# Residue swaps at a helical interface on a DUF600 family protein

## The two chains and the site

The target is a DUF600 family protein from *Ruminococcus*, and the binder is a minibinder of 86 residues.

Target sequence: MYKIESAQKELCEYLISIMPVEWKRICYYSECTTGSRTSWIALIEEKTGRICTQEAFWKRYTSYPYDEMKAYVMLNKLTRNLYNAYLEKFGEDKIWCTYYLTIESDYTFHVDFGYEMPEGDIVEQHDAVFEKFFNTKYEYLEGKYPY

Starting design: LKVERGEFDGPEGQKEFVEEVREYIREVEAGGVSDDPEKRRRILLLIAELERLIRFYEEATDEDEIIVILYYIRDLIMALIRVVRS

Predicted structure:
Amino acid sequence: MYKIESAQKELCEYLISIMPVEWKRICYYSECTTGSRTSWIALIEEKTGRICTQEAFWKRYTSYPYDEMKAYVMLNKLTRNLYNAYLEKFGEDKIWCTYYLTIESDYTFHVDFGYEMPEGDIVEQHDAVFEKFFNTKYEYLEGKYPY
Amino acid sequence: LKVERGEFDGPEGQKEFVEEVREYIREVEAGGVSDDPEKRRRILLLIAELERLIRFYEEATDEDEIIVILYYIRDLIMALIRVVRS
């Protein structure tokens, strides 16, 4: 049973621990309901300013021992702990279902919540999430700087 | 469809659910997926993700990990069904 502050700290610490490279920004998105969870990760690389989404982590940083299964499982557990802490404090009528987290290189962070479940498919939602974090379209970046 | 309920109680129910997901993927692929390029892209990405998660399910030995993976598979199969029907 976690307080909100402790659950948030654990999630941030885990996200930092799994980055394959020095970063300027970590971006994390999750959808939470009683029966489902998703996660999405990206980073901005410190030295180059390049954006890398989790789909490319192991392709771009091939010497990094990224365990995708462990990350999926751990992020789900940590985000569920955070969700449950909010649910306990605020109740079902005031619970979020989407969660946006940005961690800056100085370890400050910003959180946004959504209270309506997205209606599009997960591919459409992940494209929209990319646009929200980076103010540009995912396909556009891939076409001009394919990582 | 039975897979649309996303119900899996116990190890046998979990295995049955995953087999139903595999069968649905095969049906979509046998039907040619789609002649619309954007819809085809979305379907193929969802199938690739589902196949990856099914491998995670097969490799996982911890019950808590298995349940997390299965919930994610359930969300993705529902998304795939919606895209196919759109």

Every structure and every outcome below is a model's prediction; none has been checked at the bench.

The binder meets the target through its helices 2 and 3. On the target, the site combines a greasy helical surface (Met69, Tyr72, Val73, Ile122, Val123) with acidic residues (Glu68, Asp121, Glu124, Asp127) and a loop around Arg37, Thr38 and Ser39. In the starting model, binder Arg41 and Arg42 pair with the acids, while binder Leu45, Leu46, Leu53 and Phe56 cover greasy ground. Each step below makes one or two swaps in the best design so far, called the baseline.

## Helix 2 over Glu68, Met69 and Tyr72

The first step puts valine in place of Arg52 and isoleucine in place of Phe56. Should the binder carry both swaps, its affinity for the target is predicted to fall, and the baseline stays as it was. In the baseline, Arg52 forms a salt bridge with target Glu68, and Phe56 lies against Glu68, Met69 and Tyr72. The model finds no reliable placement for the variant, so its contacts cannot be read. One likely factor is that valine has no charge to offer Glu68, but the two swaps cannot be separated.

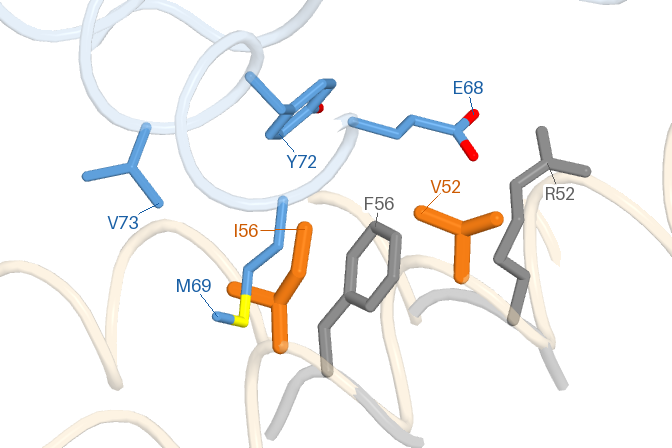
Valine in place of Arg52 and isoleucine in place of Phe56 (orange; old side chains gray), with target Glu68, Met69, Tyr72 and Val73 in blue. Here and below, any dashes link polar atoms that lie close in one sampled model; the discussion ignores those that don't recur across predictions.

## Helix 3 beside the Ser36 loop

The next step places lysine in place of Asp75. With this swap applied, binding to the target is presumably reduced, and the baseline is kept. Asp75 hydrogen-bonds to target Ser36 and rests against it. The lysine variant has no dependable pose, but its positive charge would probably sit poorly near target Arg37.

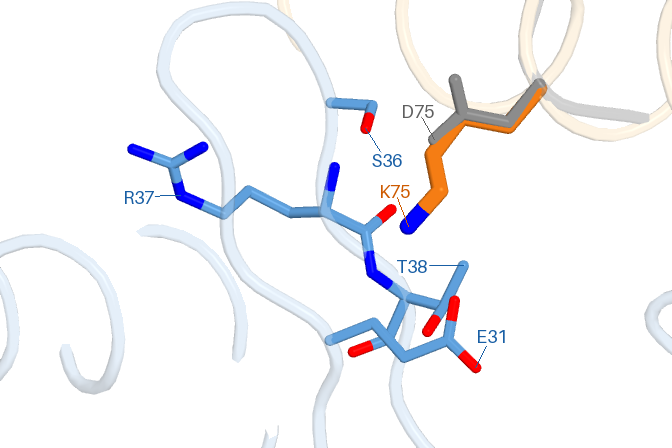
Lysine in place of Asp75, laid onto the earlier design's pose, with target Glu31, Ser36, Arg37 and Thr38.

Methionine in place of Phe56 is then paired with glutamate in place of Asp75. Applied to this binder, the pair is predicted to be detrimental to binding the target, so neither swap is carried forward. Phe56 gives up its place against Glu68, Met69 and Tyr72, and Asp75 its hydrogen bond to Ser36; what replaces them is unclear, because the variant's pose is uncertain. Methionine lacks the flat aromatic face of phenylalanine, which may matter beside Met69 and Tyr72, though this step alone cannot assign the loss.

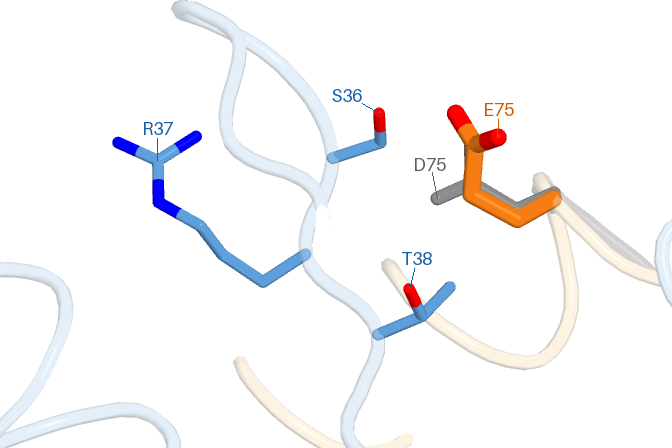
Glutamate in place of Asp75, laid onto the earlier design's pose, with target Ser36, Arg37 and Thr38.

Leucine in place of Tyr72 and isoleucine in place of Arg74, both on the binder, come next. According to the structural model, this pair leaves binding to the target about where it was, and the baseline does not change. Binder Tyr72 touches target Thr38 and target Tyr72; leucine keeps only the second contact. Arg74 loses its hydrogen bond to the backbone of target Gly35, and isoleucine finds no lasting partner. Elsewhere, binder Arg41 gains contact with target Tyr140. Leucine is still greasy enough to suit target Tyr72, which may be why the cost is small.

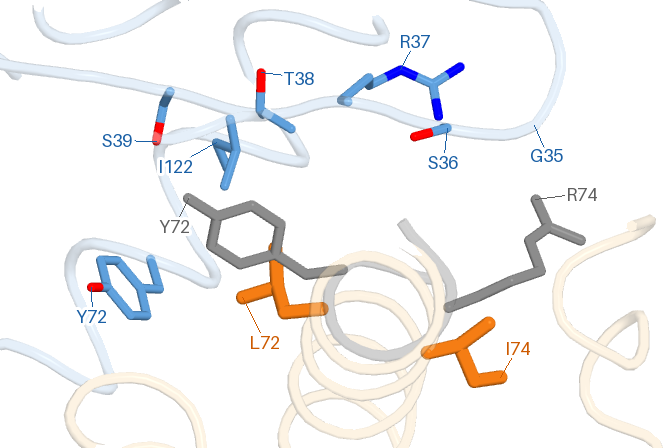
Leucine in place of binder Tyr72 and isoleucine in place of Arg74, with target Gly35, Ser36, Arg37, Thr38, Ser39, Tyr72 and Ile122.

Glutamate in place of Asp75 now appears by itself. Should the binder carry it, its affinity for the target is expected to hold roughly steady, and the baseline remains. The contact with Ser36 is exchanged for a salt bridge with target Arg37. Two contacts disappear elsewhere: binder Glu65 with target Lys70, and binder Arg74 with the backbone of Gly35. The new charge pair plausibly offsets these losses. Since this swap alone does little harm, the fall seen when it accompanied methionine at position 56 probably owes more to the methionine.

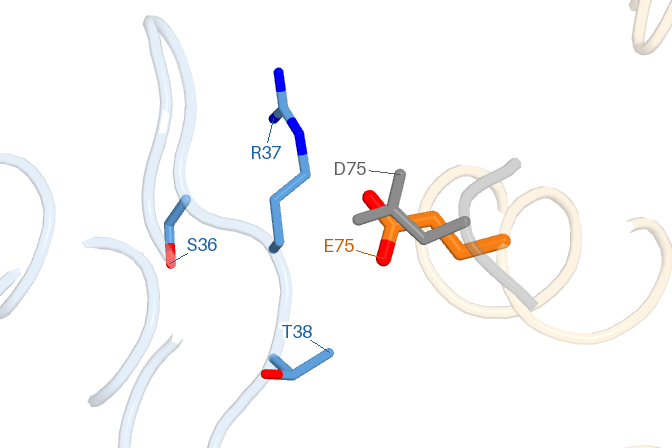
Glutamate in place of Asp75, with target Ser36, Arg37 and Thr38.

## Helix 2 beside Asp127

This step sets asparagine in place of Arg41 and tyrosine in place of Arg82. With both applied, binding to the target is presumably reduced, and the baseline stands. Arg41 forms a salt bridge with target Asp127, whereas Arg82 has no stable contact to lose. The variant's own pose is not trustworthy. Asparagine is uncharged and cannot replace the salt bridge, a likely part of the loss, although a contribution from tyrosine cannot be excluded.

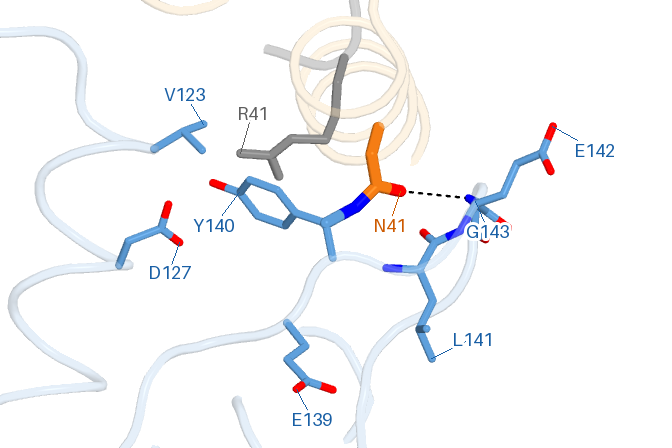
Asparagine in place of Arg41, with target Val123, Asp127, Glu139, Tyr140, Leu141, Glu142 and Gly143.

## The Ile122 and Val123 surface

Asparagine in place of Ala79, on helix 3, is the next swap. Applied to this binder, it is predicted to be highly beneficial for binding the target, and it is carried into a new baseline. Alanine only grazes target Ile122. The side chain of Asn79 hydrogen-bonds to the backbone of Ile122 and also rests against that residue. Around it, binder Tyr72 trades Thr38 for Asn76 and a hydrogen bond to the backbone of target Tyr72, while binder Leu76 loses Ile122. A small polar side chain that can satisfy the exposed backbone is the likeliest source of the gain.

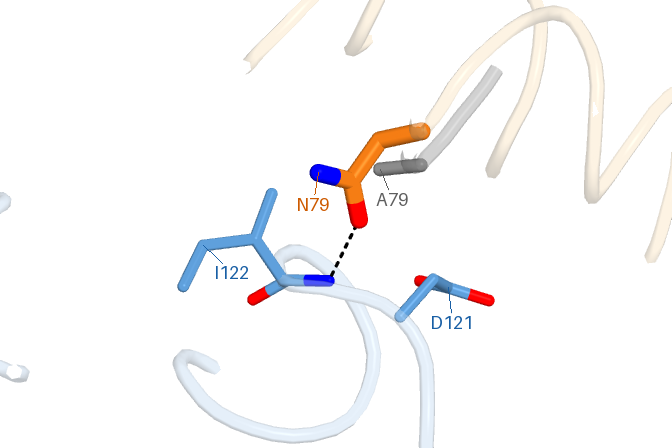
Asparagine in place of Ala79, with target Asp121 and Ile122.

On helix 2, isoleucine in place of Leu45 is joined by tryptophan in place of Glu49. According to the structural model, the pair increases binding to the target, and both swaps enter the baseline. Isoleucine keeps Val123 and Tyr140 but gives up Tyr145. Glu49 had only a hydrogen bond to target Tyr72; Trp49 retains one and adds contact with Ile122 and His126. The broad aromatic ring probably covers surface that glutamate left open, though the pair was never split.

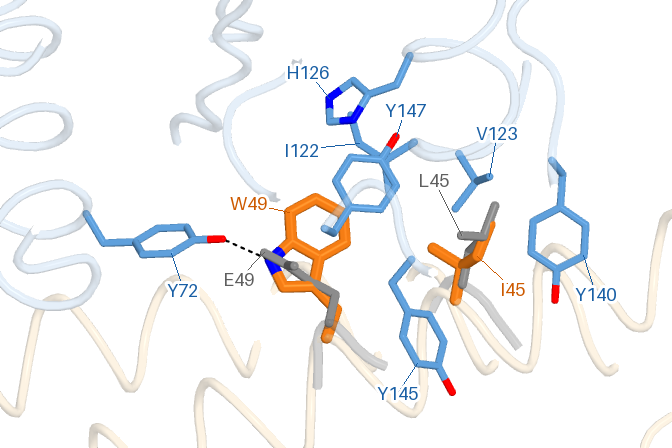
Isoleucine in place of Leu45 and tryptophan in place of Glu49, with target Tyr72, Ile122, Val123, His126, Tyr140, Tyr145 and Tyr147.

Isoleucine in place of Leu53 and tyrosine in place of Asn79 follow. Should the binder carry both, its affinity for the target is predicted to fall sharply, and the baseline keeps its leucine and asparagine. Leu53 lies against target Tyr72, and Asn79 holds Ile122 by hydrogen bond and contact. No placement of the variant can be relied on. Tyrosine is much bulkier than asparagine and may not fit beside Ile122, but the share of each swap is unknown.

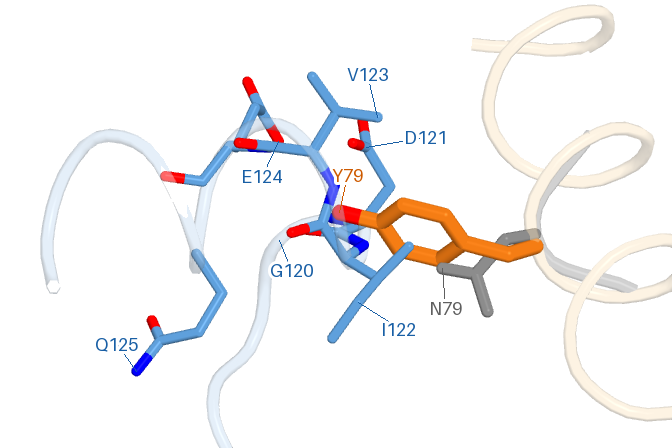
Tyrosine in place of Asn79, laid onto the earlier design's pose, with target Gly120, Asp121, Ile122, Val123, Glu124 and Gln125.

## Along the length of helix 2

Glutamine in place of Glu38 is combined with methionine in place of Arg52. With these swaps applied, binding to the target is presumably maintained, with no clear change, so the baseline is not replaced. Glu38 sits near target Asp127, a like charge, and glutamine makes no steady contact. Arg52 bridges to target Glu55 and Glu68; methionine rests on target Tyr72 instead. That greasy contact may make up for the lost charge pairs.

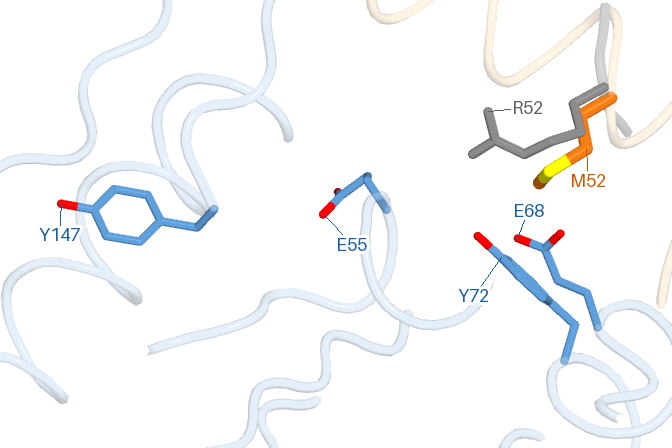
Methionine in place of Arg52, with target Glu55, Glu68, Tyr72 and Tyr147.

One swap, phenylalanine in place of Leu46, makes up the next step. Applied to this binder, it is predicted to be strongly detrimental to binding the target, and leucine stays. Leu46 touches Val123 alone, while phenylalanine touches Asp121, Ile122 and Val123. Nearby, Ile45 gains Tyr145, and Arg52 gains contact with Trp58 and Glu68; binder Tyr72 loses Asn76, and Arg74 loses the backbone of Gly35. The contacts do not account for so large a fall. The extra bulk may strain a close fit, but that is only a guess.

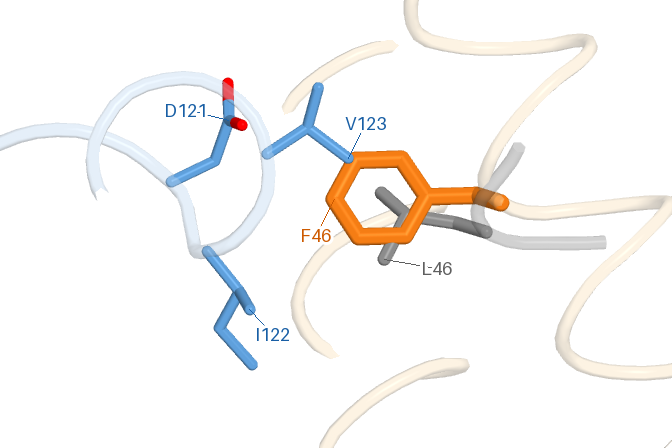
Phenylalanine in place of Leu46, with target Asp121, Ile122 and Val123.

Histidine in place of Arg41 and arginine in place of Val83 are tried together. According to the structural model, they greatly decrease binding to the target, and the baseline is unchanged. Histidine keeps Arg41's contact with Tyr140 but loses the salt bridge with Asp127. Arg83 pairs with Asp121 and Glu124, the acids that Arg42 held before; Arg42 turns to Asp127. The added arginine thus seems to displace an existing charge partner more than it supplements one. The contacts do not show which swap costs more.

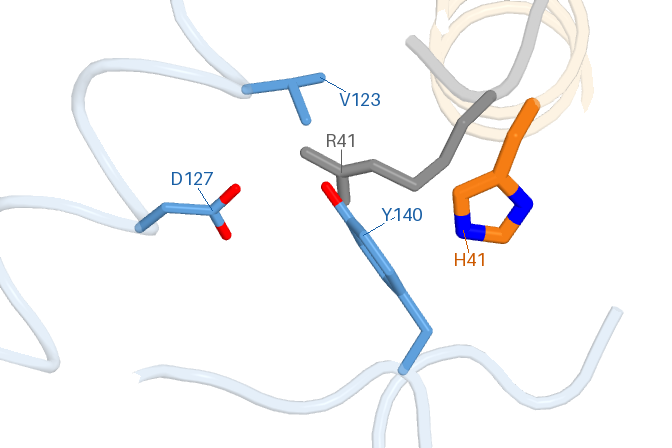
Histidine in place of Arg41, with target Val123, Asp127 and Tyr140.

Arginine in place of Leu53 comes with lysine in place of Ala60, in the loop between the helices. Should the binder carry both, its affinity for the target is expected to drop steeply, and neither is retained. Arg53 still lies against Met69 and Tyr72, while Lys60 loses Ala60's faint contact with Met69. The neighbors shift too: Trp49 gains Val123 but loses its hydrogen bond to Tyr72, Phe56 loses Tyr72, and Ile45 loses Tyr140. A charged side chain is probably a poor match for this greasy patch.

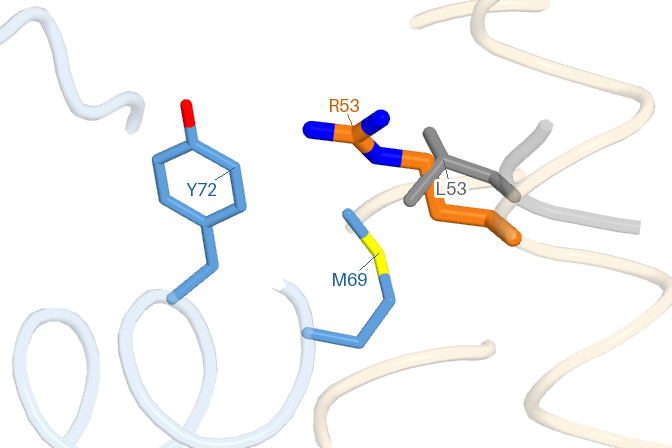
Arginine in place of Leu53, with target Met69 and Tyr72.

## Both helices, from Asp121 to Val73

Lysine in place of Arg42 and asparagine in place of Asp75 are applied together. With them in place, binding to the target is presumably enhanced, and both join the baseline. Lys42 keeps the salt bridges with Asp121 and Glu124 and the contact with Val123. Asn75 gives up the hydrogen bond to Ser36 and only brushes Thr38 and Ile122. Leu76 gains Ile122, while Arg74 loses the backbone of Gly35. Lysine preserves the positive charge, which explains why little is lost there; the source of the gain is less clear.

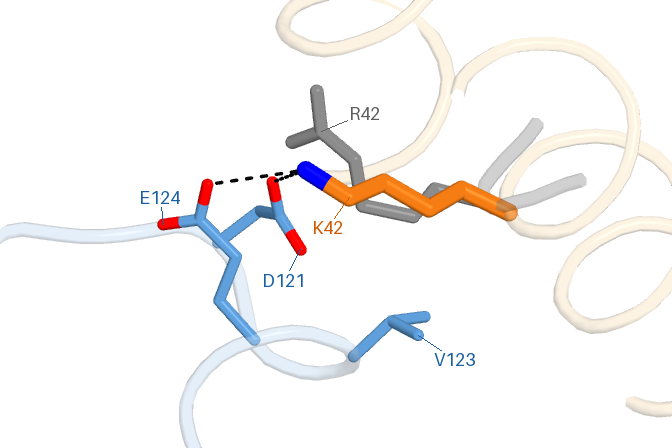
Lysine in place of Arg42, with target Asp121, Val123 and Glu124.

Histidine in place of Phe56 is a single swap. Applied to this binder, it is predicted to be detrimental to binding the target, and phenylalanine remains. Histidine adds a hydrogen bond to Glu68 and keeps Met69, but loses target Tyr72. Binder Val68 also loses Asn76, and binder Tyr72 its hydrogen bond to the backbone of target Tyr72. The smaller, more polar ring is probably less at home on this greasy surface.

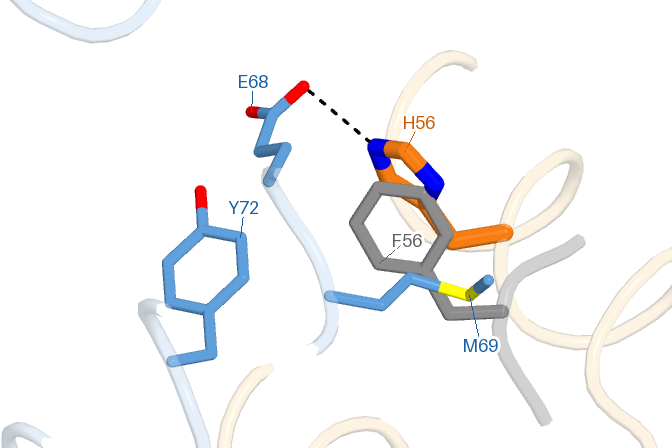
Histidine in place of Phe56, with target Glu68, Met69 and Tyr72.

Lysine in place of Glu38 and serine in place of Glu65 form the following step. According to the structural model, the pair leaves binding to the target essentially unaffected, and the baseline holds. Lys38 removes the like charge near Asp127 but scarcely reaches Glu124. Serine is shorter than glutamate and keeps only a trace of the contact with Val73. Binder Tyr72 moves its hydrogen bond from the backbone of target Tyr72 to that of Ser39 and gains Thr38, while Arg82 loses the backbone of Gly120. These small gains and losses may simply cancel.

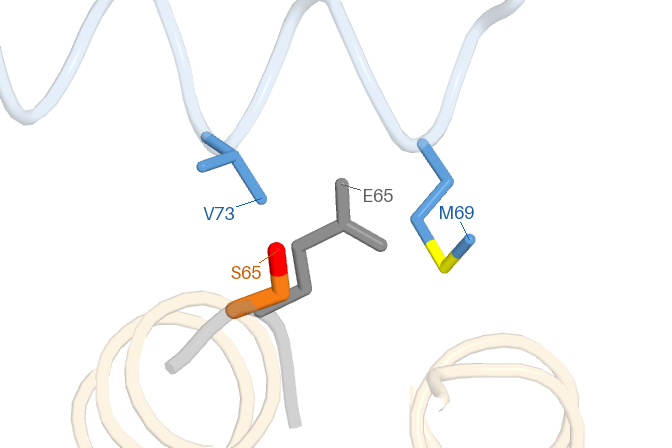
Serine in place of Glu65, with target Met69 and Val73.

## The whole interface

The best design overall is therefore the baseline with Lys42, Ile45, Trp49, Asn75 and Asn79, predicted to bind far better than the starting design.

Final design: LKVERGEFDGPEGQKEFVEEVREYIREVEAGGVSDDPEKRRKILILIAWLERLIRFYEEATDEDEIIVILYYIRNLIMNLIRVVRS

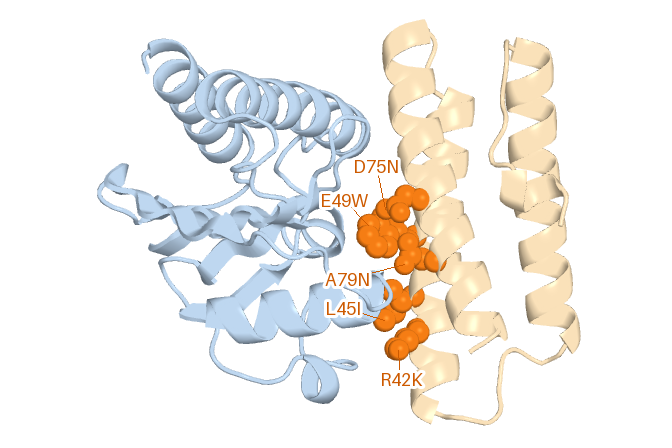
The whole final complex, with the target pale blue, the binder pale orange, and the side chains that differ from the start as orange spheres.

## What this target wants from a binder

The predictions favor a greasy stripe on helix 2 with positive charge at one end. Position 56 appears to want phenylalanine, since histidine alone lowers the prediction and isoleucine and methionine do so in pairs. Leucine is the safest choice at 46, where phenylalanine fails alone, and at 53, where both alternatives were tried only in pairs. Tryptophan at 49 looks valuable beside Ile122 and His126, with the caveat that it arrived together with Ile45.

Facing the acids, arginine at 41 and lysine or arginine at 42 suit Asp127, Asp121 and Glu124; replacing Arg41 went badly twice, each time with a companion swap. Arg52 seems more replaceable, as methionine there held steady in a pair.

On helix 3, position 79 carries the clearest lesson: a small polar asparagine reaches the backbone of Ile122, while tyrosine, tested in a pair, coincided with a steep fall. Position 75, near Arg37, tolerates glutamate and perhaps favors asparagine, but not lysine. Positions 38, 65, 72 and 74 look forgiving toward the paired swaps tried there. What the predictions warn against most is charge among the greasy contacts, extra bulk where the fit is close, and the loss of positive charge opposite Asp127.